Designing an antibody against a MarR regulator

A lone tryptophan sits in a loop of our target, a MarR-family transcriptional regulator from Cellulomonas. It shares the binding site with helices rich in arginine, aspartate and glutamate. Our binder is an antibody Fv. All structures and binding effects here come from computation, not experiment.

Target: MTTDADRSLAGDLTVTLHHLVDVVAEYADDVLTRRHGVTFSQYVFLHVLADLDHPDVTSLARCLRVTKAAVSKRVGGFVDAGWVRTLDDPSHGRRVLLELTDTGRRLVDHARADLEEDLAAAYGATPGVDPRTLHGDLTTLLDSMRAALGTRVPGSPLV

Starting design: VH: EVQLVQSGAEVKKPGESLKISCKGSGYDFTIYLIGWVRQMPGKGLEWMGMILLGNGNTRYSPSFQGQVTISADKSITTAYLQWSSLKASDTAMYYCARQEVPSPLDTEGPWGQGTLVTVSS VL: DIVMTQTPLSSPVTLGQPASISCRSSQSLPDFAARMSLSWLQQRPGQPPRLLIYKLSRRASGVPDRFSGSGAGTDFTLKISRVEAEDVGVYYCMQDHKNGITFGGGTKVEIK

Predicted structure:
Amino acid sequence: MTTDADRSLAGDLTVTLHHLVDVVAEYADDVLTRRHGVTFSQYVFLHVLADLDHPDVTSLARCLRVTKAAVSKRVGGFVDAGWVRTLDDPSHGRRVLLELTDTGRRLVDHARADLEEDLAAAYGATPGVDPRTLHGDLTTLLDSMRAALGTRVPGSPLV
Amino acid sequence: EVQLVQSGAEVKKPGESLKISCKGSGYDFTIYLIGWVRQMPGKGLEWMGMILLGNGNTRYSPSFQGQVTISADKSITTAYLQWSSLKASDTAMYYCARQEVPSPLDTEGPWGQGTLVTVSS
Amino acid sequence: DIVMTQTPLSSPVTLGQPASISCRSSQSLPDFAARMSLSWLQQRPGQPPRLLIYKLSRRASGVPDRFSGSGAGTDFTLKISRVEAEDVGVYYCMQDHKNGITFGGGTKVEIK
């Protein structure tokens, strides 16, 4: 039986989760811009690109959940920086594939290691909250909500 | 080995422009933040700002915002610090340095040797 | 802006004796932020600065274990357990928790 207190808590929980995601993203953006000179959005783009096998613009846009135009705009800057390069697709004359350069991969790896250390310190410093237990509970809730929607989201923990 | 080599000492008059350089050598310098630090004679260190060579992104200290320009030429792995109109109070030693916190495998944060700028009538 | 205040301004020390340098921030740094953003530099006479301690307490490459860093809140400390002649110079704390890097005013370590 659902009570008024249960309904109020569900609303509060949903708002809290929303704010938590926003605050963690803002925190990550601050760390990355101060220590690596890239935004969180830029980092996520490069990180997702590192995980995919030579995606084209369409595939990357789908994974990042942004428009193809947004991807194309961002690629130009990363090519200019020497972090991303384009490749012609030999099976498609008009299709362009994307990959990290060795330099771009080192940027992603360096930034990830530093950001993960920072986040681990921040999470570990939170009184009364065990990050392992929290991760388990959140994963269980996520799986339950995915089942209710009848869909599975392709796996990228940062996108 | 990662090194930062700065341009030579400068003697200037008030009102003149100046651009000093910091050339990085070594692997992948476009992914490192290069900062500029001022040390006035007999004084401590002051952070002026920084640049990521690969994309040209800058961040300035509030005290130096609008007072200097930080720029880069990534094709020669060089950062620059520039004044449009020098003042006598700009007399100082200027250092460039790699700003990010080093990893355990890369814990040397190289500093340039310094560029002495003297501004006097 | 976070102001970093160092004491003492000068620390004359007998060789082999300990030295302790204090750095106080104008705003409290959360413990995780201090762990990620507080550093100490050493500047020997006539030389550029070099990184000594980073992430509050980690020694940079080549820094002897007689150097240690610690602290929380507004109070941070660099200790030299036994001062050697090569430790003469000026020591700066440095933070990058908020907009922009700020340094302490420096502490000169010298031999009596």

Numbering runs sequentially along each chain. Binder residues are marked VH or VL, and unmarked residues are the target's. Each step mutates the parent, the best design so far.

Step 1. VL Lys55 forms salt bridges with Asp114 and Glu117 but lies near positive Arg35. Would you expect VL K55N to destabilise the complex? Result: Yes, the predicted loss is large. No reliable pose emerges. Losing the bridges probably outweighs any relief from repulsion.

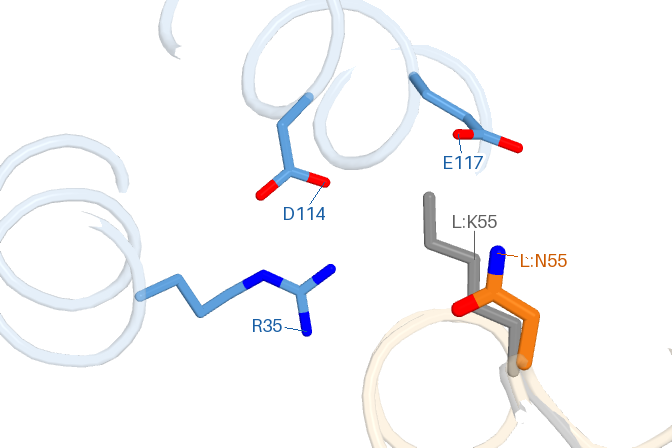
VL K55N overlaid on the parent's pose, with the old side chain gray, the new one orange, and target Arg35, Asp114 and Glu117 blue. Each close-up shows one of several predicted models, with close polar atoms joined by dashes; only those that persist from model to model count as bonds in the text.

Step 2. VH Val101 rests against Arg35. How does VH V101F fare against the parent? Result: Far worse, in the prediction. The antibody cannot be placed with confidence, perhaps because the ring needs more room than valine.

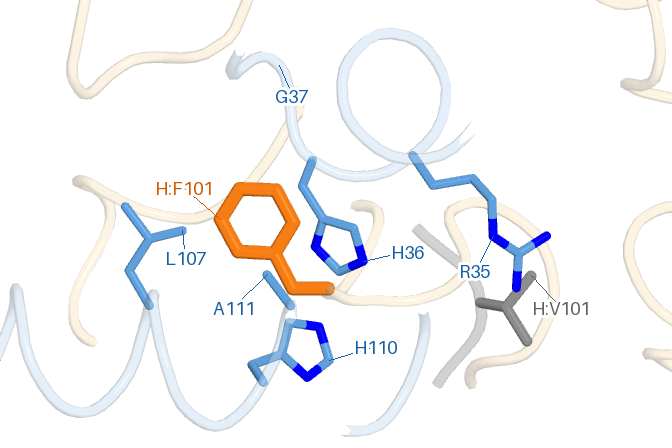
VH V101F overlaid on the parent's pose, near Arg35, His36 and His110.

Step 3. VL Met36 lies against Glu117 and Asp118, and its backbone hydrogen-bonds to Arg35. How does VL M36Y affect the favourability of binding? Result: It is predicted to fall sharply. The pose is uncertain, and rigid tyrosine may not fit where flexible methionine does.

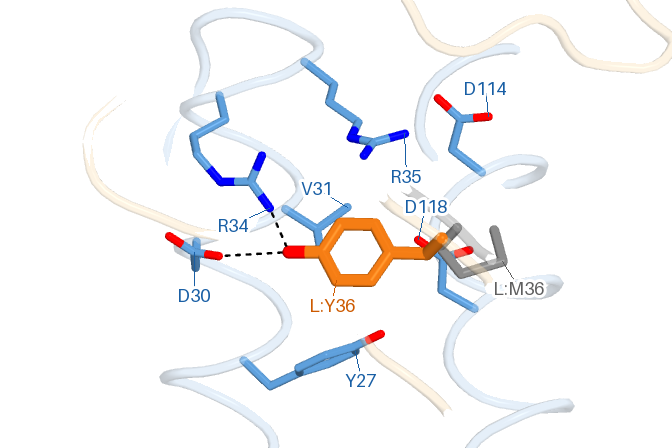
VL M36Y near Arg35, Asp114 and Asp118.

Step 4. VL Arg58 pairs with Glu117. Would VL R58K destabilise the complex? Result: No, predicted stability stays about the same. Lysine keeps the salt bridge, suggesting that either positive side chain serves. The parent keeps its arginine.

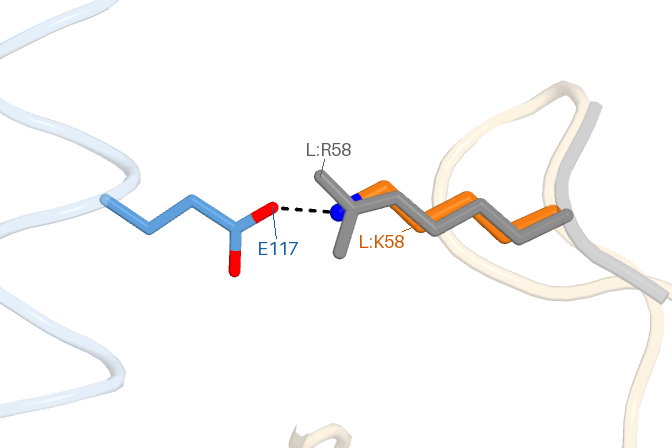
VL R58K beside Glu117.

Step 5. VL Asp96 forms a salt bridge with Arg34, which VL His97 grazes. VL Met36 meets Glu117 and Asp118, and VH Thr30 brushes Trp83. How does VH T30N with VL M36H, D96R and H97E fare? Result: It is predicted to fare far worse. No dependable pose results. Placing arginine opposite Arg34 is one plausible cause, though it is not tested alone.

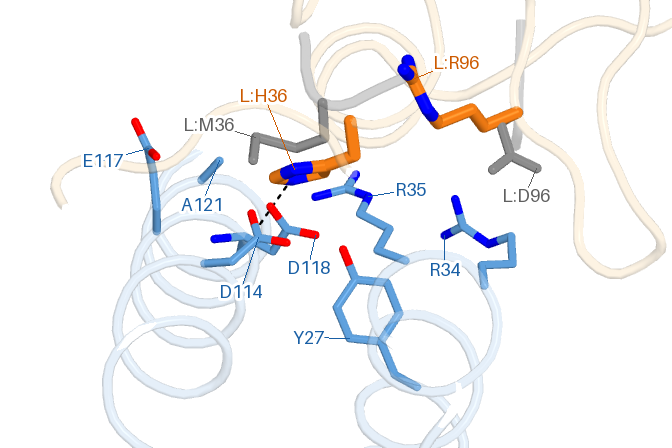
VL M36H and D96R near Arg34, Arg35 and Glu117.

Step 6. VH Asp28 hydrogen-bonds to Thr103 and pairs with Arg106. What does VH D28K do to the favourability of binding? Result: It drops steeply in the model. The geometry is unresolved, but reversing the charge probably turns attraction to Arg106 into repulsion.

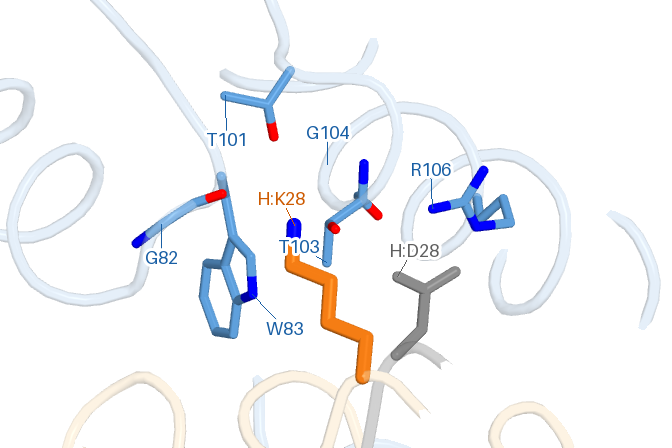
VH D28K overlaid on the parent's pose, near Thr103 and Arg106.

Step 7. VH Ile31 nestles against Trp83, Arg106 and Leu107, beside the lightly engaged VH Thr30. VH Arg59 touches Arg34, and VL Lys55 bridges Asp114 and Glu117. Would VH T30D, I31R and R59L with VL K55R destabilise the complex? Result: Yes, severely, the model suggests. With no trustworthy pose the cause is unclear, although the new VH Arg31 might repel Arg106.

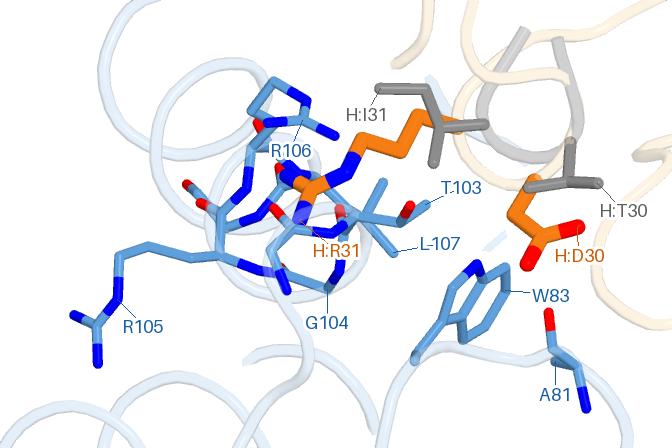
VH I31R and T30D overlaid on the parent's pose, near Trp83, Thr103 and Arg106.

Step 8. VH Leu33 presses on Arg35 and His36, VH Ile31 on the Trp83 patch and VH Arg59 on Arg34, while VH Tyr27 has no steady contact. How do VH Y27F, I31L, L33F and R59D fare together? Result: Much worse, by prediction. The pose is unreliable. Altered side-chain shapes may spoil the fit, but no single mutation can be blamed.

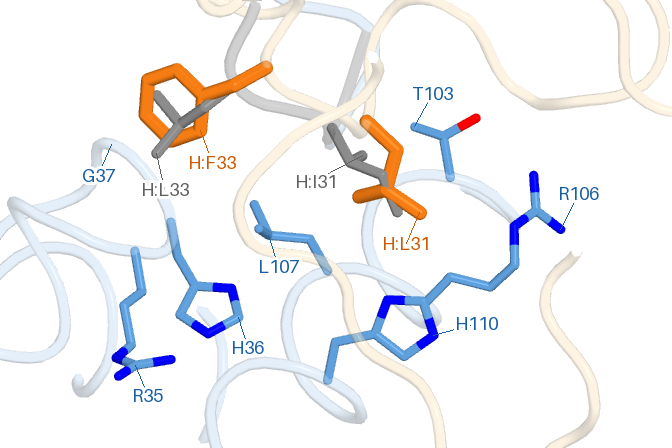
VH L33F and I31L near Arg35, His36 and Leu107.

Step 9. VH Leu52 touches Gly37 and Trp83, and VH Asn55 also meets Trp83. VH Thr30 and VL Arg35 only skim the target. How do VH T30D, L52N and N55L with VL R35L affect binding? Result: Predicted favourability goes down. VH Leu55 still meets Trp83, while VH Asn52 trades its packing for a hydrogen bond to the His36 backbone. Packing against Thr103 and Ala125 is lost too, so the new bond may be too little compensation.

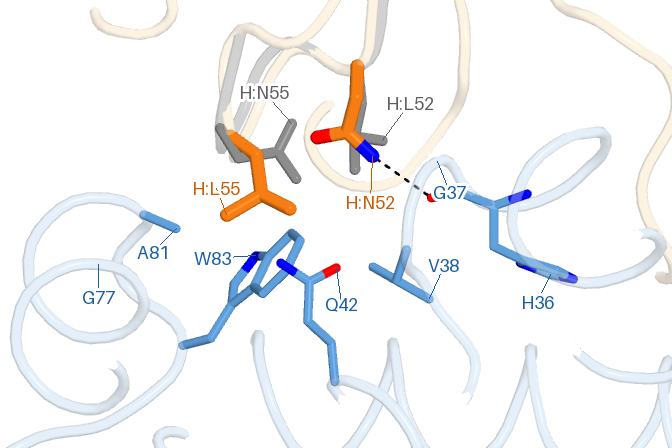
VH N55L and L52N near His36, Gly37 and Trp83.

Step 10. VH Asp28 engages Thr103 and Arg106. Would you expect VH D28A to destabilise the complex? Result: Yes, it is predicted to be less stable. Alanine merely grazes Arg106, and both the hydrogen bond and the salt bridge vanish. The loss is milder than with lysine, consistent with removing an attraction without adding repulsion.

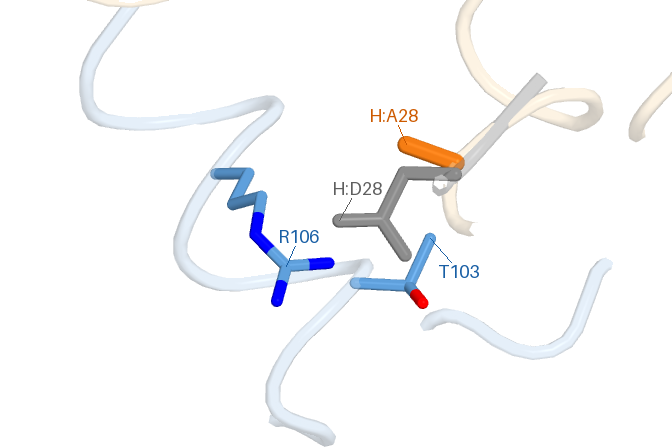
VH D28A beside Thr103 and Arg106.

Step 11. VH Leu33 sits against Arg35 and His36. How does VH L33S fare? Result: It is modelled as worse. Serine makes no lasting contact, and VH Val101 loses its packing against Arg35. A new hydrogen bond from VH Thr30 to Trp83 apparently cannot make up the difference.

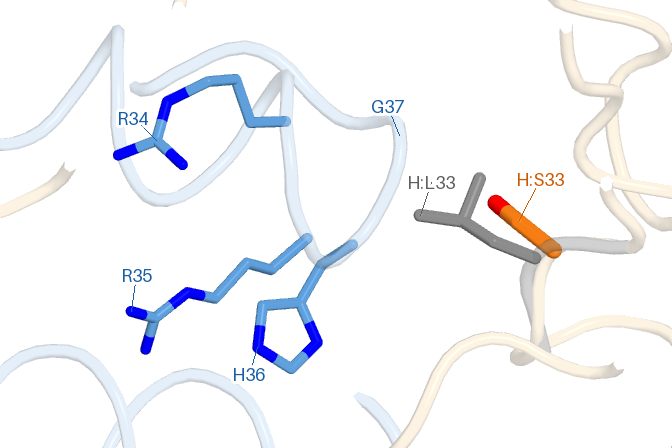
VH L33S beside Arg34, Arg35, His36 and Gly37.

Step 12. VH Leu33 meets Arg35, VH Gly54 skims Ala81 and Trp83, VH Arg59 touches Arg34, and VL Lys55 pairs with Asp114 and Glu117. How does binding respond to VH L33K, G54Q and R59D with VL K55R? Result: Computed favourability plunges. No convincing pose appears. Lysine beside Arg35 could be repelled, though the other mutations may contribute.

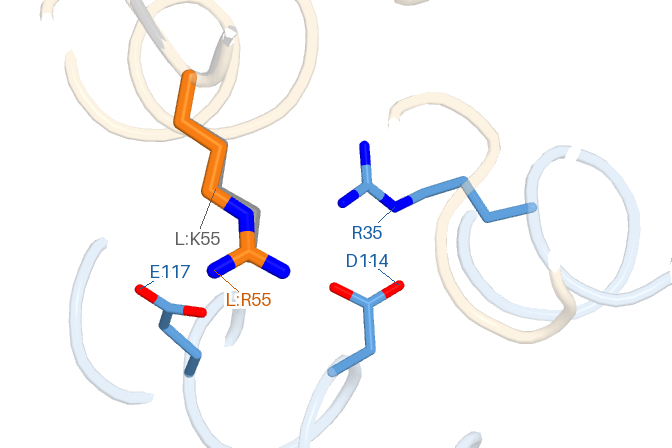
VL K55R overlaid on the parent's pose, near Arg35, Asp114 and Glu117.

Step 13. VL Arg35 just reaches Ala121 and Ala125. Would VL R35E destabilise the complex? Result: No, modelled stability is about the same, and the parent stays. Glutamate has no steady contact, so charge probably matters little at this edge. Elsewhere, packing is gained at Thr103 and His110 and lost at Ala125.

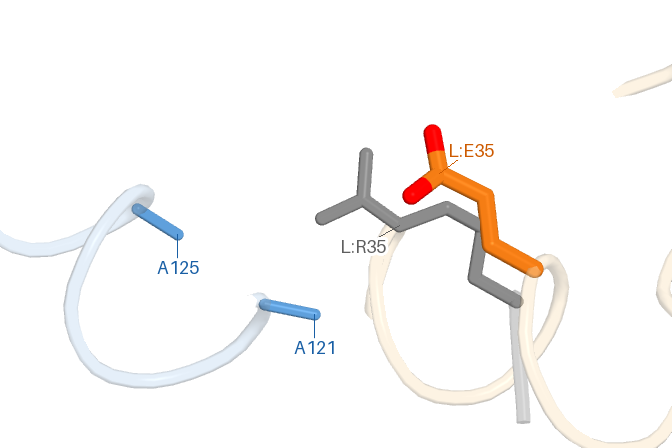
VL R35E near Ala121 and Ala125.

Step 14. VH Gln99, in CDR-H3, makes no steady contact with the target. How does VH Q99R fare? Result: Far better, in the prediction, and it becomes the parent. The arginine hydrogen-bonds to the Arg34 backbone and lies against Arg35, while VH Leu33 gains contact with Gly37. Its length probably lets it reach a backbone carbonyl, offsetting the nearby positive charges.

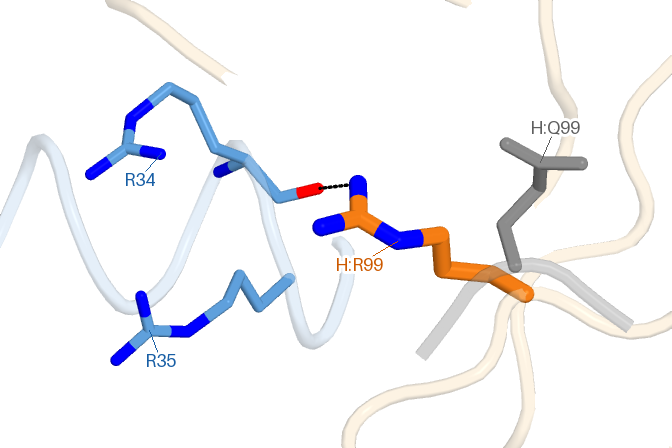
VH Q99R beside Arg34 and Arg35.

Step 15. VH Leu33 covers Arg35 through Gly37, and VH Leu52 meets Gly37 and Trp83. VH Thr30 touches lightly, and VH Pro104 has no steady partner. How do VH T30P, L33Q, L52N and P104S affect binding? Result: Predicted favourability falls a long way. The pose is doubtful. Making both leucines polar may cost packing, echoing steps 9 and 11.

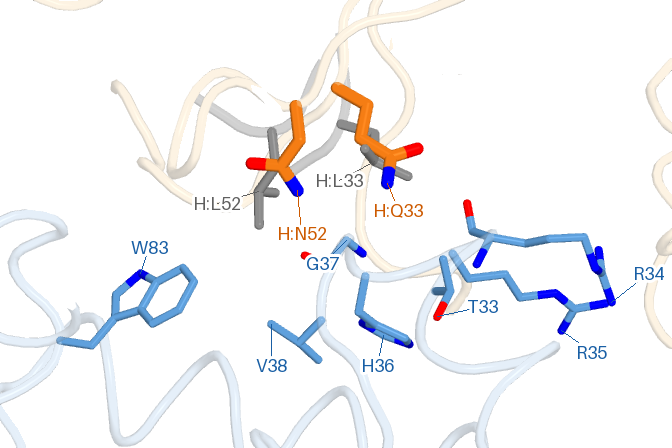
VH L33Q and L52N near Arg35, Gly37 and Trp83.

Step 16. VL Phe32 lies against Tyr27, Ala121, Ala122 and Ala125. VH Leu52 meets Gly37 and Trp83, VH Thr30 brushes Trp83, and VH Gly109 has no steady contact. Would VH T30G, L52F and G109A with VL F32W destabilise the complex? Result: No, it is predicted to be stabilised, and all four are carried forward. VL Trp32 keeps the same partners, VH Phe52 covers Arg35 through Gly37, and the VH Gly30 backbone hydrogen-bonds to Trp83. VH Ala109 stays unengaged, but CDR-H3 gains packing against Ala113, Asp114 and Glu117 as CDR-H1 loses some contacts. The overall fit may be closer, though no mutation can take sole credit.

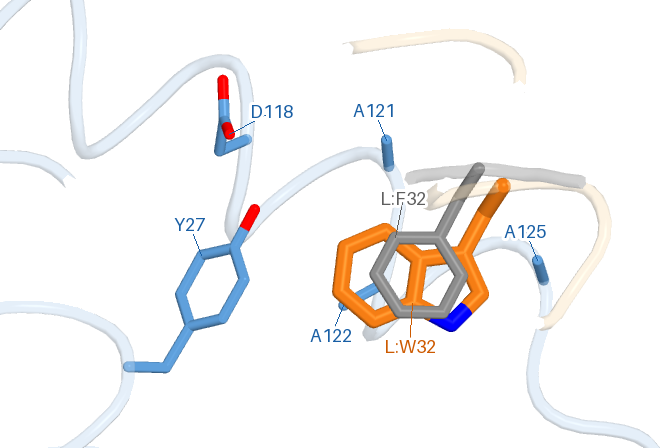
VL F32W near Tyr27, Ala121, Ala122 and Ala125.

Step 17. VH Ile31 now touches Arg106, Leu107 and His110, and VH Arg59 meets Arg34. VL Lys55 pairs with Asp114 and shares Glu117 with VL Arg58. How do VH I31Y and R59F with VL K55S and R58K fare? Result: They are predicted to fare worse. VH Tyr31 and VL Lys58 preserve their contacts, but VH Phe59 and VL Ser55 disengage. The lost salt bridges probably contribute, as in step 1.

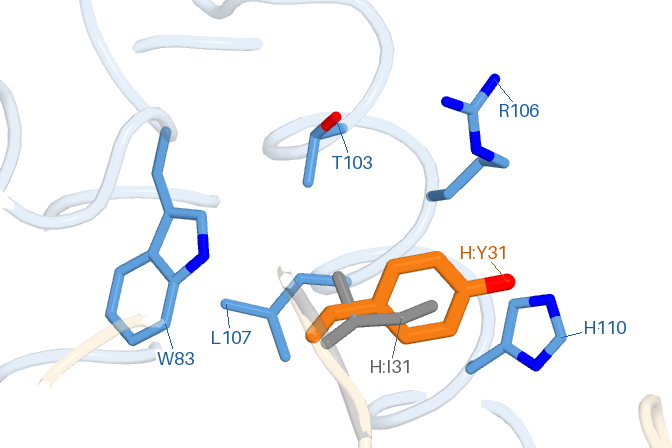
VH I31Y near Arg106, Leu107 and His110.

The best design comes from step 16 and carries VH T30G, L52F, Q99R and G109A with VL F32W. It is predicted to bind far better than the start, with a confidently modelled interface.

Final design: VH: EVQLVQSGAEVKKPGESLKISCKGSGYDFGIYLIGWVRQMPGKGLEWMGMIFLGNGNTRYSPSFQGQVTISADKSITTAYLQWSSLKASDTAMYYCARREVPSPLDTEAPWGQGTLVTVSS VL: DIVMTQTPLSSPVTLGQPASISCRSSQSLPDWAARMSLSWLQQRPGQPPRLLIYKLSRRASGVPDRFSGSGAGTDFTLKISRVEAEDVGVYYCMQDHKNGITFGGGTKVEIK

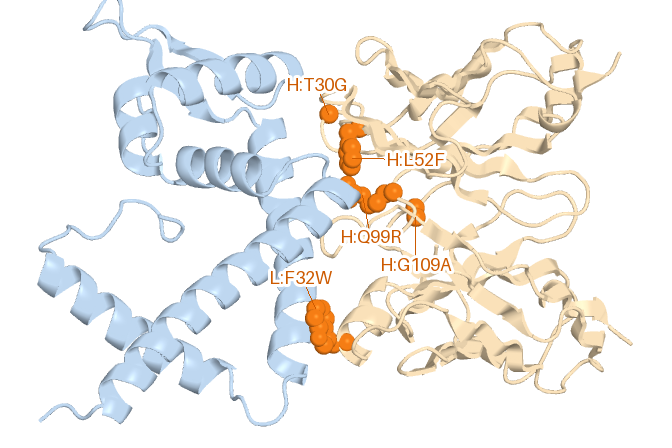
The final complex, with the target pale blue, the binder pale orange and side chains that differ from the start as orange spheres.

So what does this target want? The predictions favour matched charges: VH Asp28 facing Arg106, VL Asp96 facing Arg34 and Arg35, VL Lys55 facing Asp114 and Glu117, and arginine or lysine at VL 58. They strongly favour VH Arg99, the only gain traced to one mutation, although its contacts from step 14 are not evident in the final model.

They also favour hydrophobic packing from VH Ile31 and VL Met36, and, as part of a group, aromatic rings at VH 52 and VL 32 with glycine at VH 30. They argue against removing or reversing the paired charges, shrinking VH Leu33 to serine, or putting bulky rings at VH 101 and VL 36.